Q: What are the sequences?

A: The target is 1-acyl-sn-glycerol-3-phosphate acyltransferase from Finegoldia, possibly a single domain of it: MFYRFARFLMKIVFTIKYKLDIHGNTRLPETPLVICANHINLWDPILLAIIFDRPIRFMAKKELFENKILGFLLYKFGAFPVDRENVNVKTIKDAIKLVKNNEVLGIFPEGTRVKTVSEENMKTGVAMIASRADADVIPVFIKSDYKFRSTVEVFIREKIAISNFDDVSKDIKNKEITKAIYKNIYKVN

The starting design is a 67-residue minibinder: SNEAKKEFYELQSLFKEAFAKGDIEAFFDKADKRNLSSNGKELVAYMREMDSDESASLLDFKEQLIN

Predicted starting complex, target first:
């Protein structure tokens, strides 16, 4: 209810501030999902929230909630505040449980905003969550400088079925999932 | 807090050492001997529920959340 109103307002704001150019399918299947995107701007979670047809629950550093506008929006969109001074396993377990309960988790697999493209930026934590939740992954590539009236391009990639990795050895499985996410986000052959 | 971060990095260091040697039981033995916080105890307990590669990914993810 309030989520839909906040999303509608931010959709208007983004359409005024930017030219949104969305490629791919914004309709998410009603299954356990993890959305994985590169992270280039503090507003990336809000951008993703307005383009997809299912609510996305992002894990966000507690400090971001101190930003008056962004923090308010993150809270209203149901983001997971993470206290980086005292990260507990309950936060991670709750994220996995949320996905198992057919909600959508949003994660930035590079862990921080990055200016350069490198496979080394990709951490395996996202793969661990997706695997334990039995969740498919939708890779997303965001391309923008976020300047007023510039184009914000969002490329929604083909879904990566987690079952594709059922036969992969446990000791390399999370690395292989992570490699697939990286290659699909950035379209590296 | 800085104490929580220090505890996490100590556990991560112990895990990396044991993982490199292929002796994850050494990690758990050393972790059991420490006066871990409630969060540290919960982390170790969760790591016992998973294999060593999953534990490595879990620790990497926690490090991402800290940074």
């Amino acid at each position: 209810m309030f989520y839909r109103f906040a999303r509608f307002l931010m959709k208007i704001v983004f359409t005024i501030k930017y030219k949104l150019d969305i490629h791919g399918n914004t309709r998410l299947p009603e299954t356990p999902l993890v959305i994985c995107a590169n992270h280039i701007n503090l507003w990336d979670p809000i951008l993703l929230a307005i383009i997809f047809d299912r609510p996305i629950r992002f894990m966000a550093k507690k400090e971001l909630f101190e930003n008056k506008i962004l923090g308010f929006l993150l809270y209203k969109f149901g983001a997971f505040p993470v206290d980086r001074e005292n990260v507990n396993v309950k936060t991670i377990k709750d994220a996995i449980k949320l996905v198992k309960n057919n909600e959508v988790l949003g994660i930035f697999p590079e862990g921080t905003r990055v200016k350069t493209v490198s496979e080394e930026n990709m951490k395996t934590g996202v793969a661990m969550i997706a695997s334990r939740a039995d969740a498919d992954v939708i890779p997303v590539f965001i391309k923008s400088d976020y300047k007023f009236r510039s184009t914000v391009e969002v490329f929604i990639r083909e879904k990566i079925a987690i079952s594709n990795f059922d036969d992969v050895s446990k000791d390399i499985k999370n690395k292989e999932i992570t490699k697939a996410i990286y290659k699909n986000i950035y379209k590296v052959n | 807090s800085n104490e929580a971060k220090k505890e996490f990095y100590e556990l991560q260091s112990l895990f990396k050492e044991a993982f490199a040697k292929g002796d994850i039981e050494a990690f758990f033995d050393k972790a059991d001997k420490r006066n871990l916080s409630s969060n540290g105890k919960e982390l170790v307990a969760y790591m016992r529920e998973m294999d060593s590669d999953e534990s490595a990914s879990l620790l990497d993810f926690k490090e991402q959340l800290i940074n």

Q: Where is the site?

A: It spans the target's R84–N88 loop, helical stretches at V89–I96 and T124–R132, strand residues M59 and I107, and the K170–K175 segment. The binder faces it mainly with helices 3 and 4. All structures and outcomes here are computed predictions, and real binding may differ.

Q: In the first trial, is predicted binding better after Y46W?

A: Better, yes, so it becomes the current lead. In helix 3, Y46 lies against target V89 and K93 and hydrogen-bonds to R132. Tryptophan gives up that bond but also reaches I92 and I96, so covering this hydrophobic patch seems to matter more.

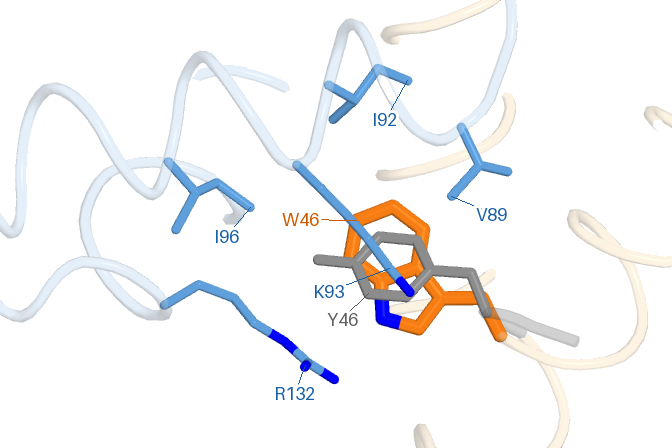
Y46W beside target V89, I92, K93, I96 and R132, with the old side chain gray, the new one orange and target residues blue. Only one of the repeated predictions is pictured each time, with dashes for its possible hydrogen bonds; the discussion ignores those that don't recur across predictions.

Q: Is E54W expected to increase affinity?

A: No, a large decrease is expected. E54, in helix 4, forms a salt bridge with target R132. Tryptophan touches M128 and S131 instead, which apparently cannot replace the charge pairing.

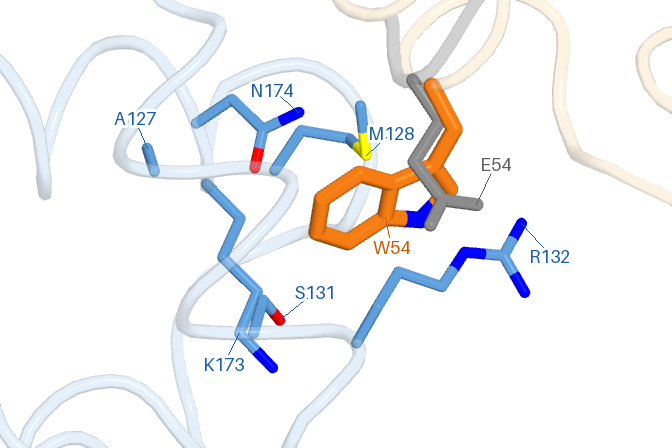
E54W with target M128, S131 and R132.

Q: Is the I66M variant predicted to bind more tightly than the current lead?

A: Yes, more tightly, and it takes over. Both residues meet target V87 from the end of helix 4, while binder L65 loses its contact with target I92. The contacts don't explain the gain, though flexible methionine may fit more easily.

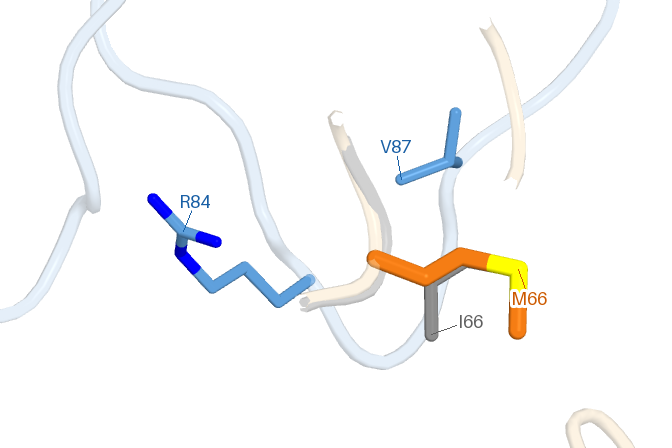
I66M with target R84 and V87.

Q: What is the computed effect of L65Y?

A: Affinity decreases sharply. L65, in helix 4, sits against target M59 and V87. Tyrosine keeps M59 but trades V87 for V82, and binder M66 loses V87 too. The ring is probably too bulky here.

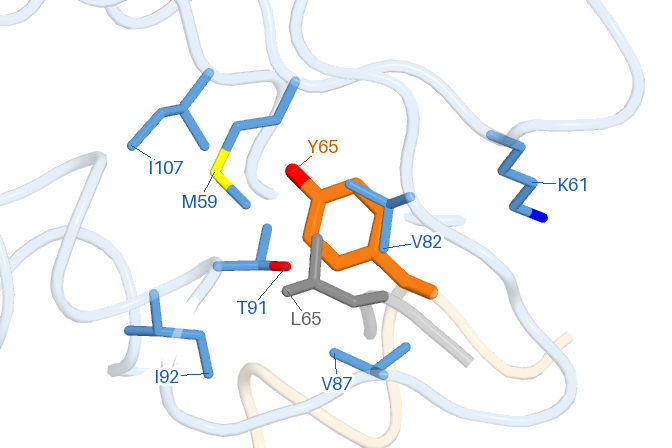
L65Y with target M59, V82 and V87.

Q: How does F61H alter the modelled interaction?

A: It is greatly diminished. The binder's F61, in helix 4, nestles among target M59, I92, G125 and I129. Histidine loses M59, and its smaller, polar ring likely suits this greasy pocket poorly.

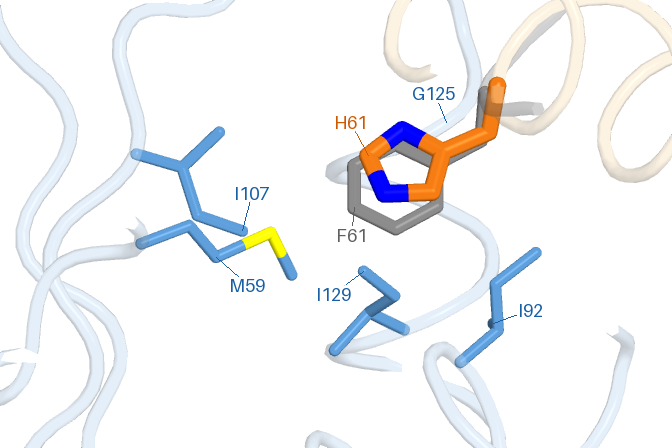
F61H with target M59, I92, G125 and I129.

Q: If built, would L43Y be expected to beat the current lead?

A: Most likely, yes, and it is carried forward. L43, in helix 3, touches only target V89. Tyrosine lies along V87, N88, V89 and I92 and hydrogen-bonds to the backbone of V87 and N88. Binder N39 also gains contacts with those two. A ring with a polar tip seems well matched to nonpolar side chains beside exposed backbone.

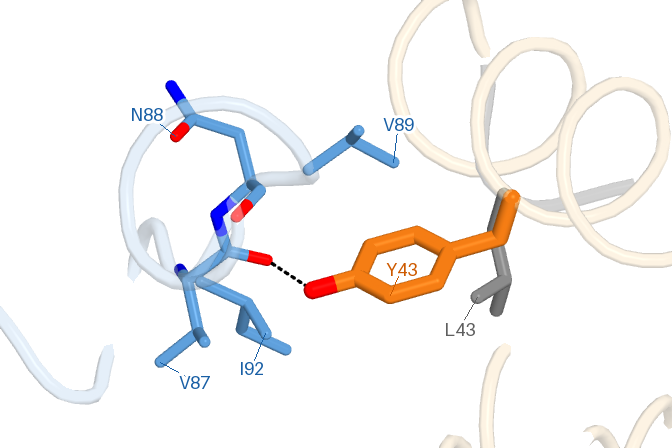
L43Y with target V87, N88, V89 and I92.

Q: Does D53N improve predicted binding?

A: No, it is about unchanged, so D53 stays. In helix 4, aspartate touches target D171 and hydrogen-bonds to the N174 backbone. Asparagine keeps only the D171 contact, suggesting that neither the bond nor the charge is decisive.

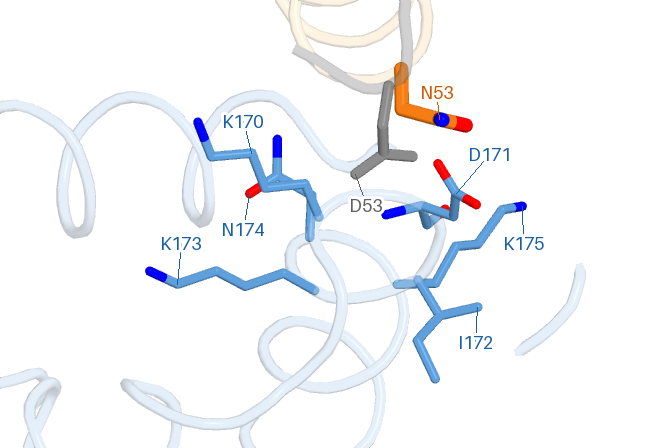
D53N with target D171 and N174.

Q: Is an increase in affinity expected from Y43P?

A: No, a steep decrease. The variant has no reliable predicted placement on the target. Proline removes the ring and hydroxyl that engage target V87, N88, V89 and I92, and probably distorts helix 3.

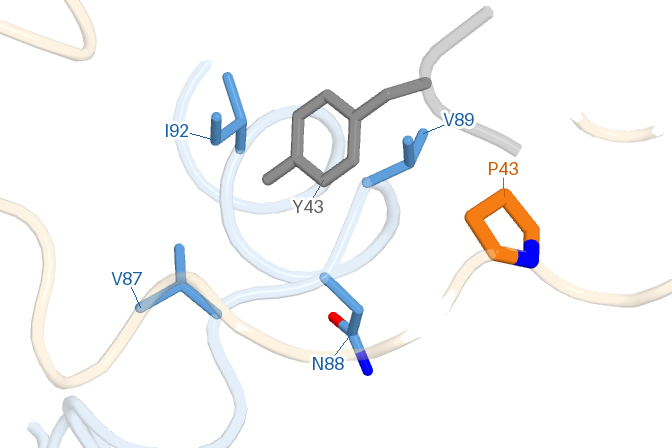
Y43P laid onto the earlier design's pose, with target V87, N88, V89 and I92.

Q: Does the model have Q64E binding more tightly than the current lead?

A: No, about as tightly, and it is not kept. Q64, in helix 4, hydrogen-bonds to the backbone of target F108, whereas glutamate only grazes P109, E110 and K123. That bond appears dispensable.

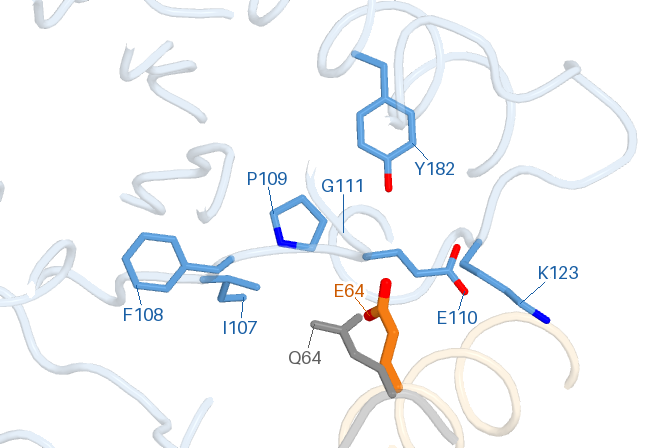
Q64E with target F108, P109, E110 and K123.

Q: What does M66Y do to predicted affinity?

A: Affinity falls a long way. Tyrosine leaves target V87 for R84 and E85. Binder K62 also stops packing against V87, and Y43 loses its bond to the target's N88 backbone. Unlike isoleucine or methionine, the ring seems to unsettle the grip on this loop.

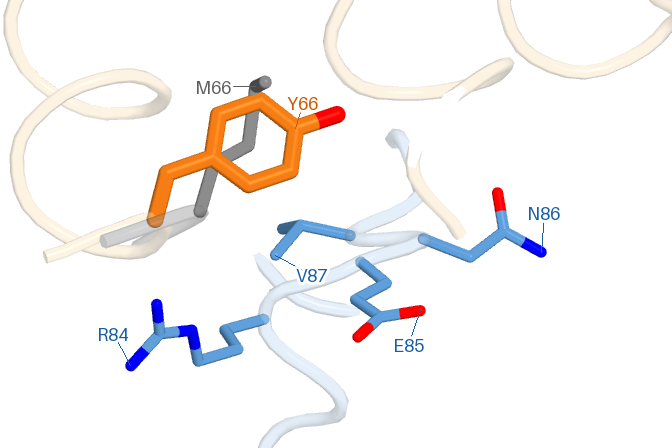
M66Y with target R84, E85 and V87.

Q: How is D51I predicted to change the interaction?

A: It is severely diminished, with no dependable bound arrangement. D51 sits in the loop between helices 3 and 4 and only brushes target K170, so contacts don't explain this. A branched, hydrophobic residue may disturb the loop.

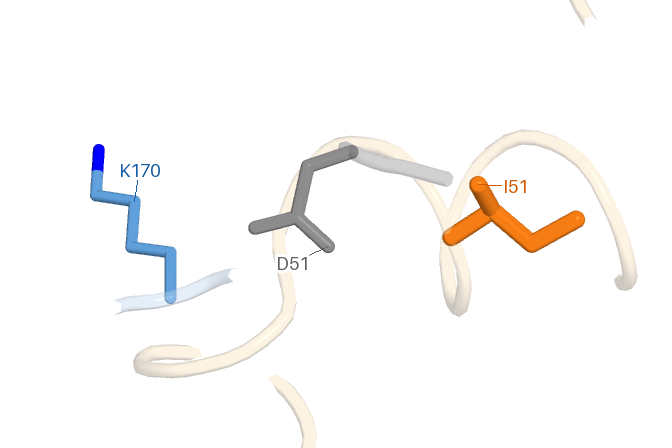
D51I laid onto the earlier design's pose, with target K170.

Q: Would a W46F variant be expected to outdo the current lead?

A: Probably not; it would fall short. Phenylalanine keeps target V89 and K93 but no longer reaches I92 or I96. New contacts from binder D53 to target K170 and binder D60 to target T124 apparently don't compensate.

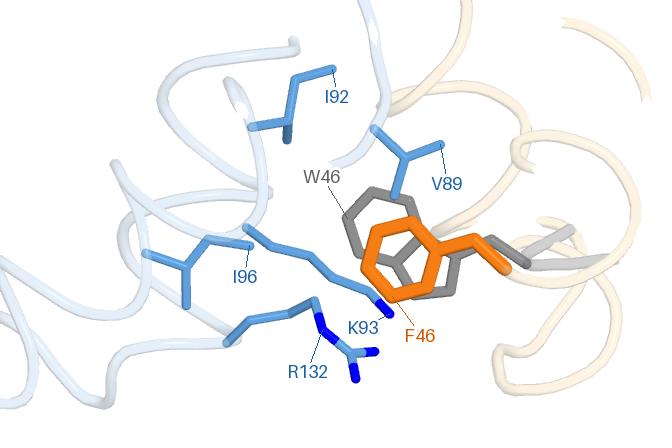
W46F with target V89, I92, K93 and I96.

Q: Is modelled binding better after W46Y?

A: No, it's worse. Restoring tyrosine again gives up target I92 and I96, and binder F61 loses target I107. Both single rings fall short, which points to tryptophan's reach as the advantage.

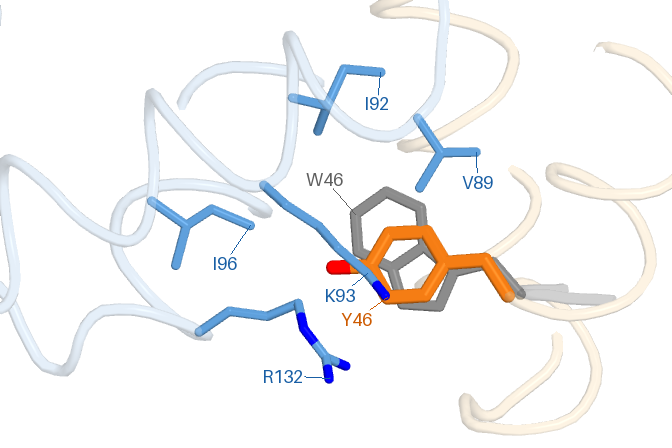
W46Y with target V89, I92, K93 and I96.

Q: Is M50F expected to raise affinity?

A: No, a decrease is expected. M50, in the loop before helix 4, hardly meets target R132, while phenylalanine rests on both M128 and R132. The added contact leaves the decline unexplained, though the ring might strain the loop.

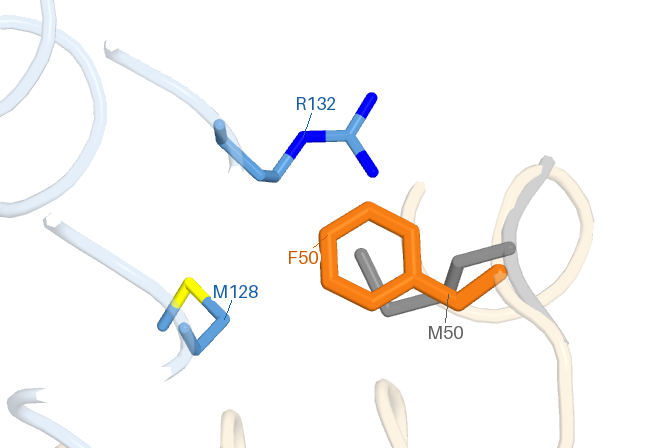
M50F with target M128 and R132.

Q: Is K62F predicted to hold the target more tightly than the current lead does?

A: No, much less tightly. K62, in helix 4, lies against target V87 and hydrogen-bonds to its backbone. Phenylalanine loses the bond and spreads over V87, N88, V89 and I92. Binder Y43 loses its packing on V87 and N88 and its bond to N88, so the two rings probably compete for space.

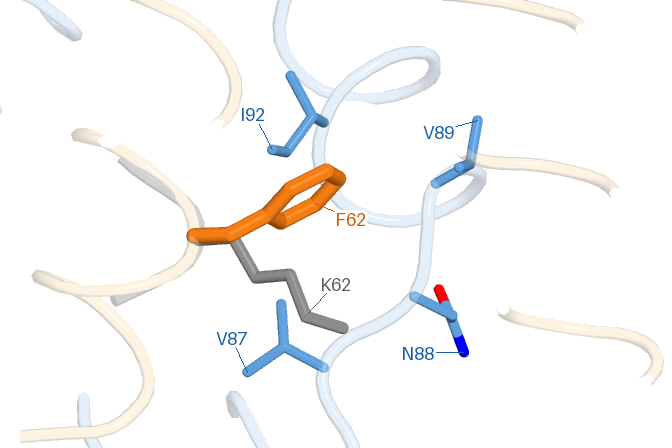
K62F with target V87, N88, V89 and I92.

Q: What effect is computed for N39M?

A: No discernible effect on affinity, so N39 remains. In helix 3, both residues touch target N88, but methionine cannot keep asparagine's bond to the V87 backbone. That bond seems to contribute little.

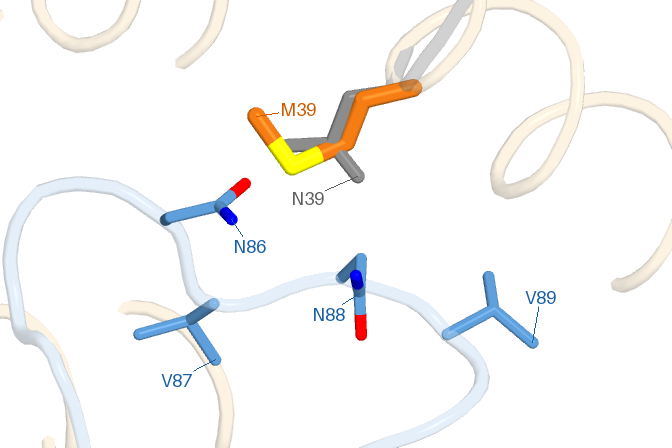
N39M with target V87 and N88.

Q: What does D60K do to the modelled interaction?

A: It is diminished. Either residue only skims target T124 from helix 4, though binder F61 loses target I107. The contacts explain little; a positive charge may be unwelcome near this lysine-rich site.

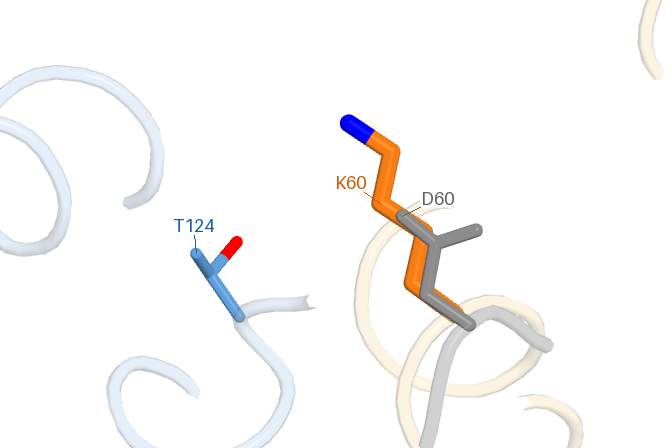
D60K with target T124.

Q: Would D51R be expected to beat the current lead?

A: Probably not; they'd be even, and D51 stays. Arginine leans on target K170, and binder D60 gains a hydrogen bond to target T124, without evident benefit. Since either charge is tolerated and isoleucine is not, this loop position may need a polar residue.

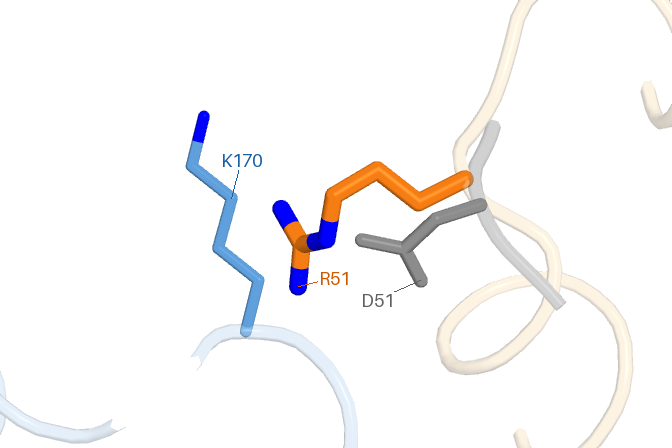
D51R with target K170.

Q: Which design is best overall?

A: The one combining Y46W, I66M and L43Y, which is predicted to bind far better than the start, with a confidently modelled interface: SNEAKKEFYELQSLFKEAFAKGDIEAFFDKADKRNLSSNGKEYVAWMREMDSDESASLLDFKEQLMN

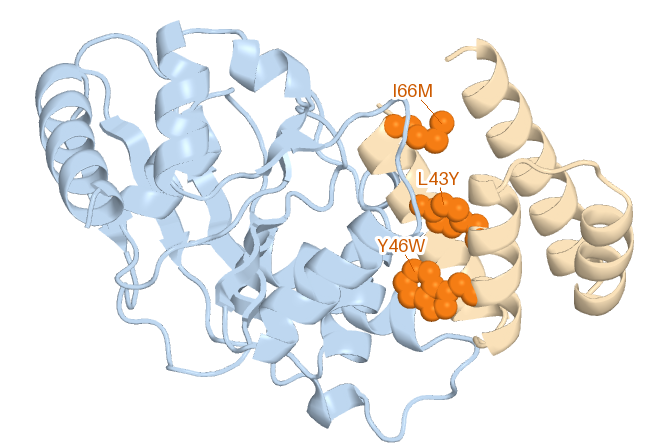
The final complex, with the target pale blue, the binder pale orange and side chains that differ from the start as orange spheres.

Q: What does this target want from a binder?

A: The predictions favor hydrophobic coverage secured by a few polar links. In helix 3, they favor tryptophan at 46 to span target V89 through I96, and tyrosine at 43 to pack and bond along the target's V87–N88 backbone. In helix 4, they favor phenylalanine at 61 for the pocket around target M59 and I129, glutamate at 54 opposite target R132, and slender K62, L65 and M66 around target V87.

Binder positions 39, 53 and 64 each tolerate a substitution that removes a hydrogen bond. The predictions disfavor aromatic rings at 50, 54, 62, 65 and 66, smaller rings at 46, histidine at 61, proline at 43, isoleucine at 51 and lysine at 60. Extra bulk appears to help where it covers open target surface without displacing a neighbor or a salt bridge.